# A minibinder against a viral papain-like cysteine peptidase

The starting design was an 84-residue minibinder that sat against a papain-like cysteine peptidase from Megamimivirinae, using its second helix, its third helix and the long loop between them.

Target sequence: MKNIVSLGIGCGVAIYLEKLEMRQEAYPFDYIWCQNLKNLNHILSDDFKIFLDKSYYIKINQDDPNRIHHKYYNNLEDNFNALFAHHNIFDEKVYKSFERRIERFYGLKNKNNIFITFIIDYDNNSNSIINEYYNTVSIMKNKGFNDSQFILVIISKGDKSFLKLIEENNMHKIYVFTYKNTYGCGLFEGEDDEIISDFFKKLL

Starting binder: FEAEAESIFDEVMADDSIPDDEAFDRVADLFLDRNFGGNGSYFGYGDDDDDDRSGRLSIEEAEEYLRDLRPLFEEYLERRRRRR

Binder helix 2 ran past the target's Tyr122, Phe80, Arg67 and Asp64. The loop formed backbone hydrogen bonds with target His86, then brought a run of aspartates to target Arg100, Arg101 and Arg104. Helix 3 lay against target Lys19, Tyr183 and Cys185.

All structures and binding effects described here were computed, and none was tested by experiment. Each candidate was compared with the parent sequence, meaning the best design up to that point.

## The long loop and its flanking helices

The first candidate carried Y45R, at a loop tyrosine whose backbone hydrogen-bonded to target Arg23. Predicted binding was essentially unchanged, and the parent stayed. The arginine kept that bond and added one to the backbone of Arg23, apparently to little benefit.

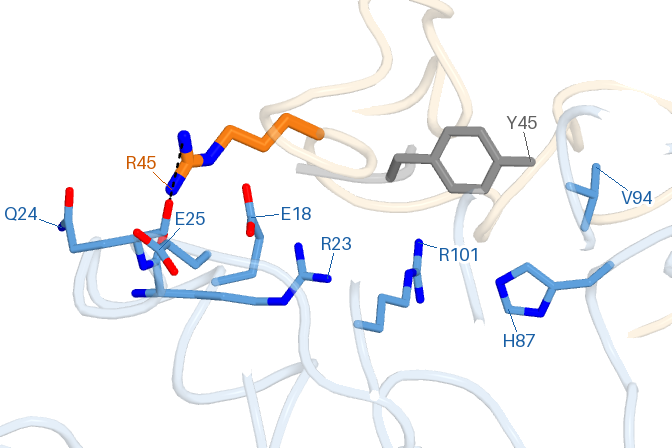
Y45R near target Glu18, Arg23 and Glu25, with the old side chain gray, the new one orange and target residues blue. Only one of the repeated predictions is pictured each time, with dashes for its possible hydrogen bonds; the text counts only contacts that most of the models share.

In L32F+G38D+E63A, binder Leu32 had grazed target Cys185, the Gly38 backbone had bonded to target Asn66, and Glu63 had paired with target Lys19 while resting on Tyr183. The modelled interface deteriorated sharply, and the binder could not be placed reliably. Losing a salt bridge or glycine's flexibility could have contributed.

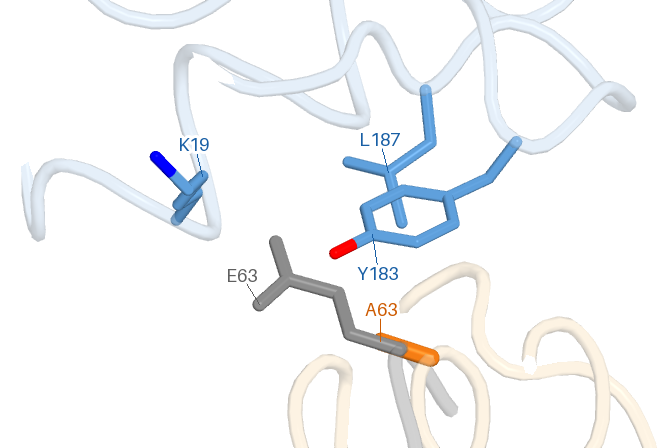
E63A beside target Lys19, Tyr183 and Leu187.

Next came L30I+F43L+Y45R. Binder Leu30 had leaned on target Phe80 and Phe43 on target Ile15, while Tyr45 had its backbone bond to Arg23. Predicted binding was stronger, and this became the parent sequence. Ile30 and Leu43 kept the same partners, whereas Arg45 had no lasting one. Elsewhere, binder Arg26 and Asp33 gained salt bridges to target Asp78 and Arg67. Better charge pairing may have helped, though no single mutation could be credited.

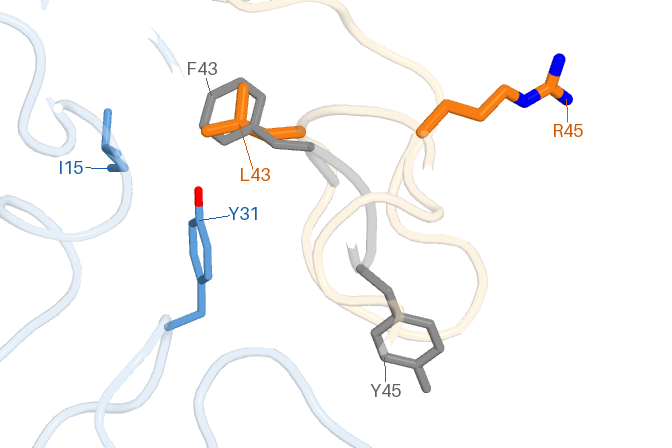
Y45R and F43L with target Ile15 and Tyr31, the old binder superposed on the new pose.

F24Y+Y42L+D51W altered Phe24, which lay on target Gly184, Tyr42, which lay on target His86, and Asp51, which had no regular partner. Predicted binding fell steeply. No trustworthy arrangement emerged, so the loss of an aromatic ring against His86 was only one possible cause.

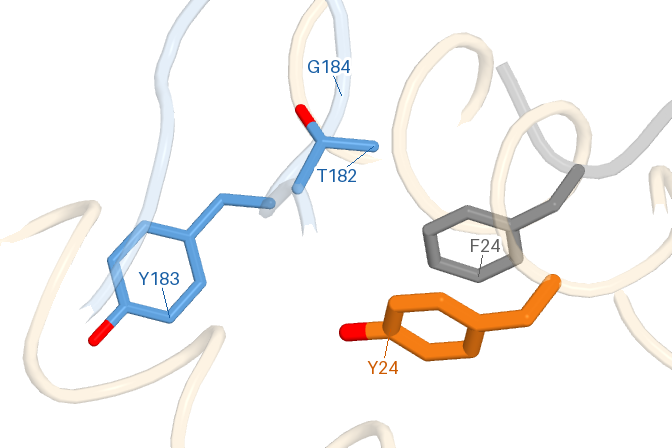
F24Y beside target Thr182, Tyr183 and Gly184.

Three hydrophobic residues changed in V12E+I30L+L43K: Val12 in helix 1 and Ile30 had both touched target Phe80, and Leu43 had touched Ile15. The modelled interface held about level, and the parent was retained. Glu12 only brushed Phe80, Leu30 moved to target Arg67, and Lys43 found no steady partner, suggesting that the Ile15 contact was dispensable.

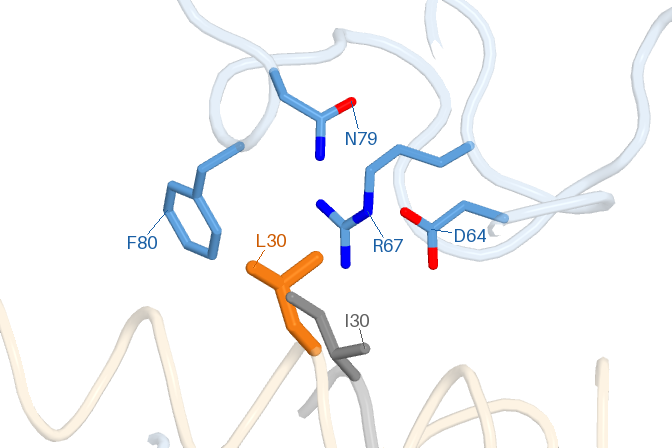
I30L among target Asp64, Arg67 and Phe80.

L43R alone replaced the leucine resting on target Ile15. Predicted binding was far weaker, with no dependable placement of the binder. Because lysine had been tolerated here, albeit alongside other mutations, positive charge alone was an unconvincing explanation.

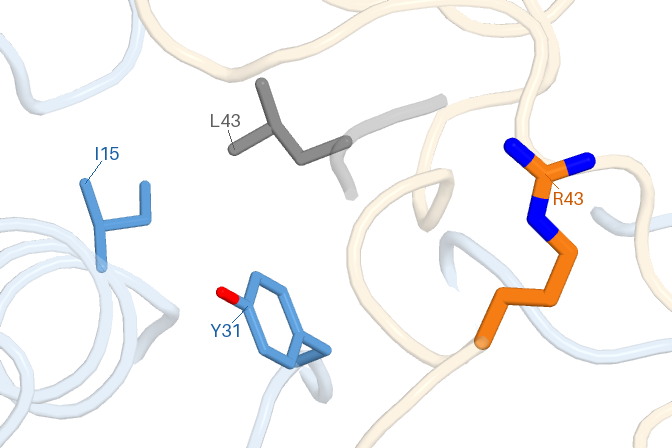
L43R overlaid on the earlier pose, near target Ile15 and Tyr31.

Before Y42F+D49E+E63F, binder Tyr42 contacted target His86, Asp49 skimmed target Arg100, and Glu63 engaged Lys19 and Tyr183. The mutations made the modelled interface deteriorate badly and left the binder's position uncertain. Removing the charge that complemented Lys19 was a plausible cause, as was removing the tyrosine hydroxyl.

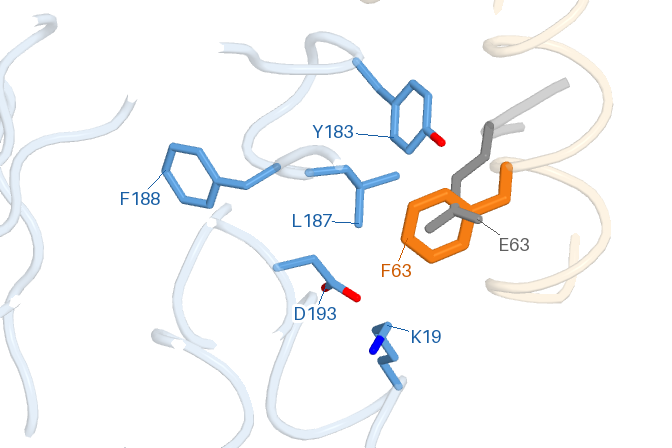
E63F with target Lys19, Tyr183 and Leu187.

## Around target His86 and the interface margins

D33N neutralized a helix 2 aspartate that had formed a salt bridge with target Arg67 and a hydrogen bond with His86. Predicted binding hardly moved, so the mutation was not kept. Asparagine, which both donates and accepts hydrogen bonds, reached target Asp64, His86 and the Ala85 backbone. Binder Arg34 lost its salt bridge to Asp64, however, and gains and losses may have cancelled.

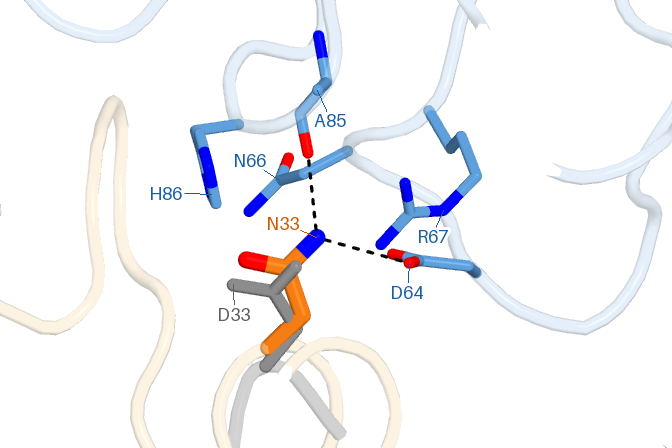
D33N among target Asp64, Arg67, Ala85 and His86.

R53D reversed the charge of a loop residue with no persistent target contact. The modelled interface was about as good as before, and the parent stood. The aspartate also lacked a partner, which probably explained the indifference.

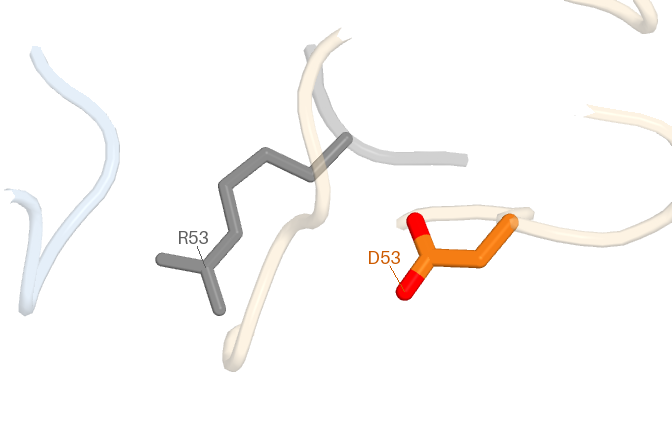
R53D, with the old binder superposed on the new pose and no target residue near enough to draw.

E11D+G37A+Y42H+A62S changed Glu11, near the like-charged target Asp63, and Tyr42, on His86, together with Gly37 and Ala62, which lightly touched target Asn66 and Leu187. Much weaker predicted binding followed, without a credible docked structure to explain it. Every candidate replacing Tyr42 had now fared poorly, though none changed it alone.

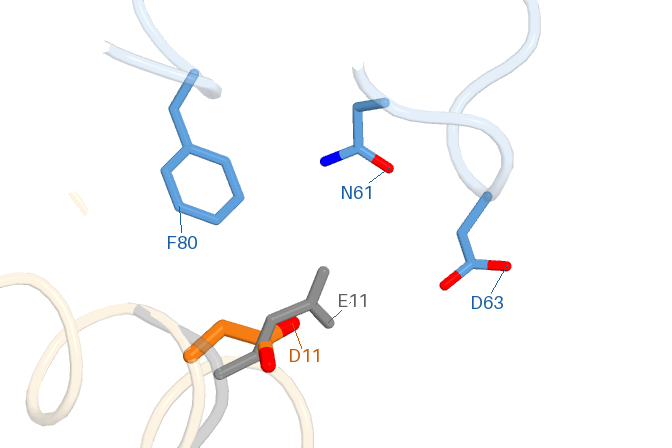
E11D overlaid on the earlier pose, near target Asn61, Asp63 and Phe80.

S41P replaced a loop serine lying against target Tyr31 and His86. The modelled interface improved, and the proline entered the parent sequence. It kept both contacts and added target His87, while binder Asn39 regained a hydrogen bond to target Asp91. Proline's ring offers nonpolar surface and restricts the backbone, so it may have held the loop in a suitable shape.

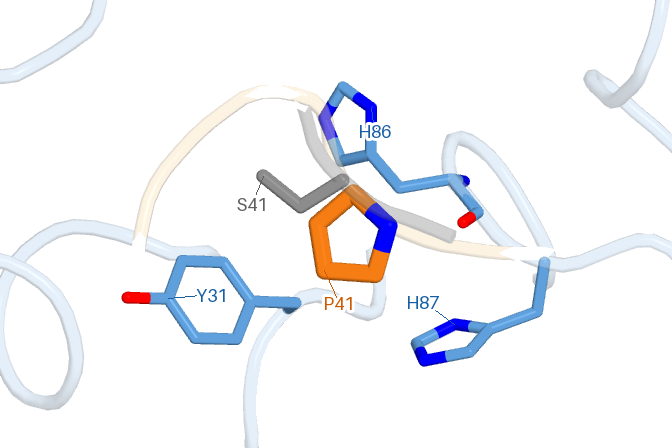
S41P against target Tyr31, His86 and His87.

## The helices and the target's Tyr183 loop

In E11H+E22M+I30M+R70D, binder Glu11 had hydrogen-bonded to target Asn61 and Arg70 to the target's Thr182 backbone. Glu22 had just reached target Tyr122, and Ile30 had rested on Phe80. Predicted binding became far weaker. With the binder's placement unresolved, contacts could not identify the cause.

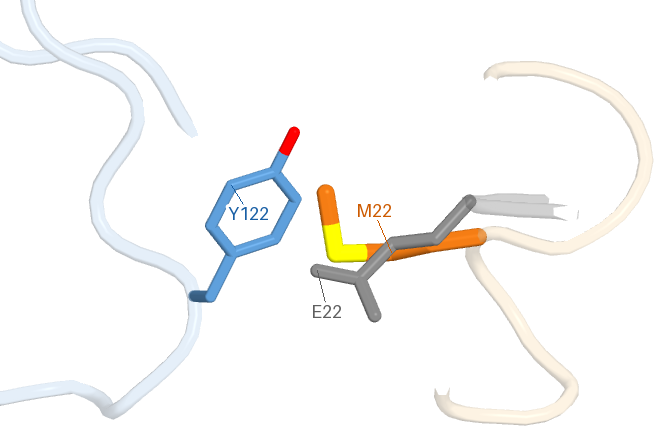
E22M overlaid on the earlier pose, beside target Tyr122.

F24W+A28S+I30L+D33N lay entirely in helix 2. Phe24 had made glancing contact with target Tyr183 and Gly184, and Ala28 with Cys185; Ile30 had touched Phe80, and Asp33 had bonded to Asn66. Predicted binding was stronger, and all four mutations were carried forward.

Trp24 now lay against Tyr183 and Gly184 and hydrogen-bonded to the Tyr183 backbone, while Ser28 bonded to the Cys185 backbone. Leu30 spanned target Arg67 and Phe80, and Asn33 bonded to target Asp64, Asn66, His86 and the Ala85 backbone. Indole and hydroxyl groups plausibly suited the exposed backbone of this target loop. Neither was tried alone, and D33N had been neutral in an earlier parent, so the gain belonged to the combination.

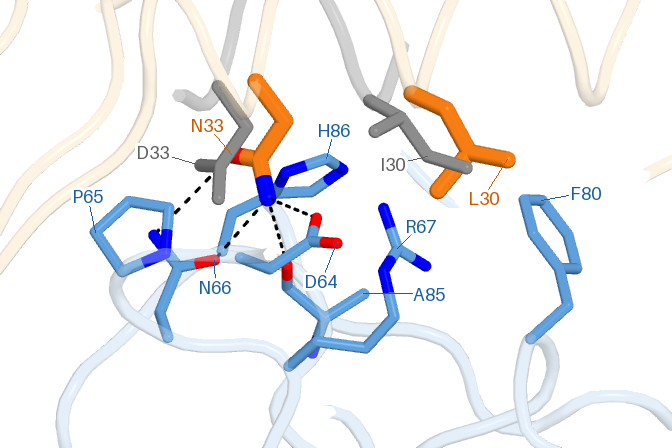
D33N and I30L among target Asp64, Asn66, Arg67, Phe80 and His86.

E11D+S28N+G46E+L66M followed. Glu11 had been near target Asp63, Ser28 had engaged Gly184 and Cys185, Gly46 had skirted target Arg101, and Leu66 had covered target Tyr183 through Cys185. The modelled interface deteriorated greatly. Asp11 remained near Asp63, and Glu46 gained bonds to target Ser97 and Arg101. However, Asn28 switched to the Tyr183 backbone, and Met66 left Gly184 and Cys185 for Leu187. A disturbed fit around Gly184 may have outweighed the new salt bridge.

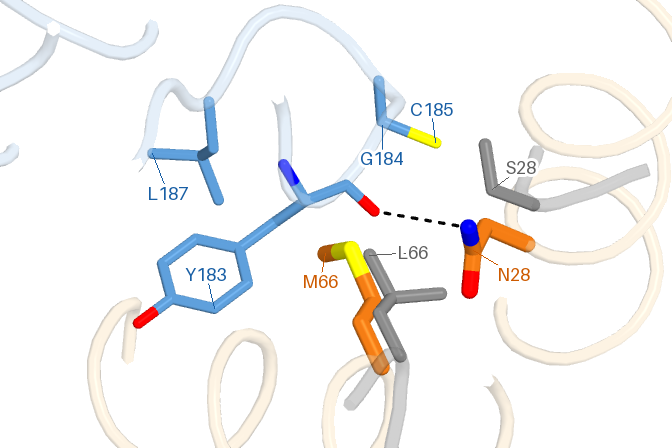
L66M and S28N beside target Tyr183, Gly184, Cys185 and Leu187.

## The loop's central stretch and the charge pairs

N39L+D47A+E63N+R67M replaced four polar residues. Binder Asn39 had bonded to target Asn88 and Asp91, and Asp47 to target Ser97, Arg100 and Arg104. Glu63 had paired with Lys19, and the binder's own Arg67 had bonded to Tyr183. Predicted binding weakened drastically. Leu39 and Ala47 made only marginal contacts, while Asn63 and Met67 merely rested on Tyr183. Stripping away several polar anchors at once was the likely reason.

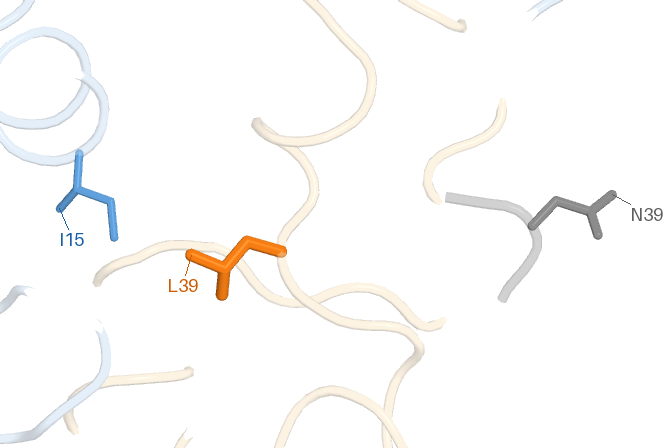
N39L with target Ile15, the old binder superposed on the new pose.

G40Q+P41Y+D52W enlarged three loop residues. Gly40 had brushed target Asn66, His86 and His87, Pro41 had nestled against Tyr31 and both histidines, and Asp52 had lacked a stable contact. The result was a severe deterioration of the modelled interface. Tyr41 touched His86 and Cys185, while Gln40 and Trp52 held nothing consistently. This turn perhaps needed compact residues.

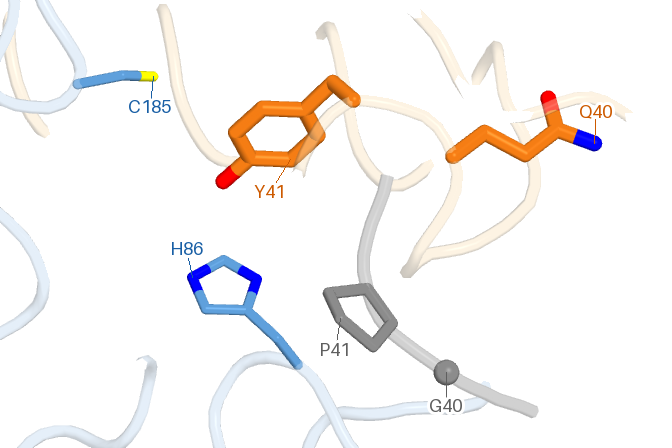
P41Y and G40Q with target His86 and Cys185, the old binder superposed on the new pose.

D29S removed a helix 2 carboxylate that had paired with target Arg67 and hydrogen-bonded to His86. On its own, it made predicted binding far weaker. Serine still hydrogen-bonded to Arg67 and touched Phe80, but the salt bridge and the His86 bond were gone. Neighbouring contacts also disappeared, suggesting that Asp29 helped seat the helix.

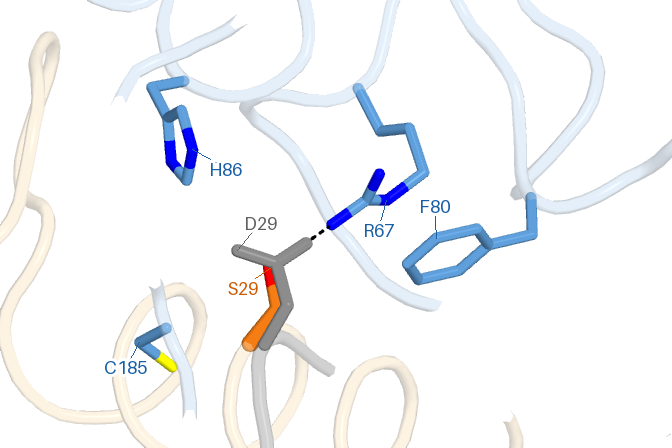
D29S among target Arg67, Phe80, His86 and Cys185.

E63Y exchanged the helix 3 glutamate that had paired with target Lys19 and leaned on Tyr183. The modelled interface deteriorated markedly. Tyrosine lay against Lys19, Tyr183 and Leu187, but this broader packing apparently could not replace the charge pair, in keeping with the other candidates that had lost Glu63.

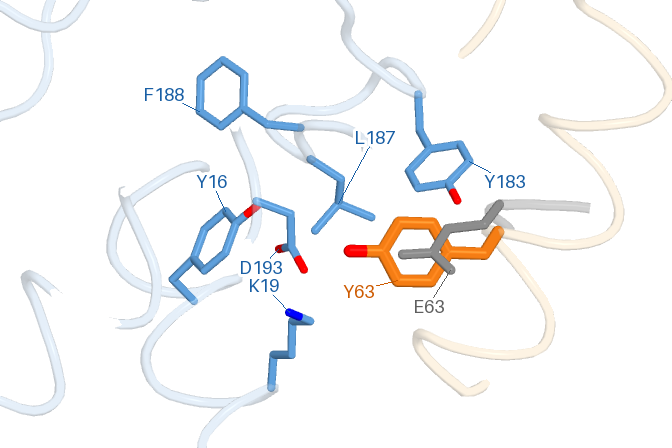
E63Y with target Tyr16, Lys19, Tyr183 and Leu187.

## The interface as a whole

The best design was the one produced by F24W+A28S+I30L+D33N. It differed from the start by F24W+A28S+D33N+S41P+F43L+Y45R, position 30 having returned to leucine. Its predicted binding was far stronger than the starting design's, and its interface was modelled with confidence.

Final binder: FEAEAESIFDEVMADDSIPDDEAWDRVSDLFLNRNFGGNGPYLGRGDDDDDDRSGRLSIEEAEEYLRDLRPLFEEYLERRRRRR

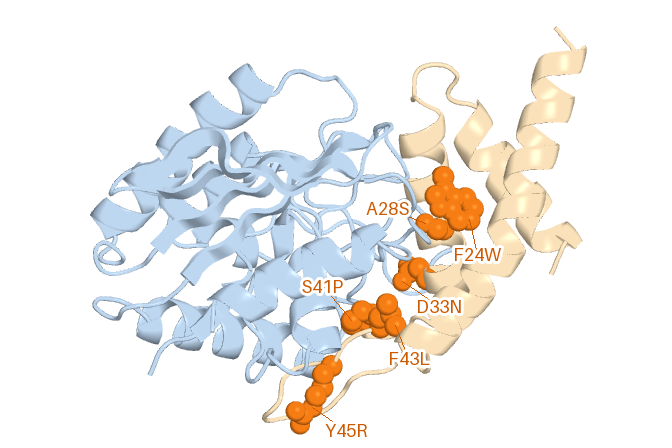
The final complex, with the target pale blue, the binder pale orange and side chains that differ from the start as orange spheres.

The predictions most clearly favored acidic side chains at binder positions 29 and 63, facing target Arg67 and Lys19, and proline at 41, against target Tyr31, His86 and His87. Single mutations supported each of these preferences.

Evidence from combined mutations was less direct. It favored binder Trp24, a small hydroxyl side chain at 28 and Leu66 around target Tyr183 to Cys185, with an aliphatic residue at 30 on Phe80 and an amide at 33 near His86. In the binder loop, it favored keeping Asn39, Gly40, Tyr42 and an acidic residue at 47 facing the target's arginines.

The changes to avoid, by these predictions, were trading the charge pairs at 29 and 63 for neutral contacts, crowding the turn at 40 and 41, and placing arginine at 43.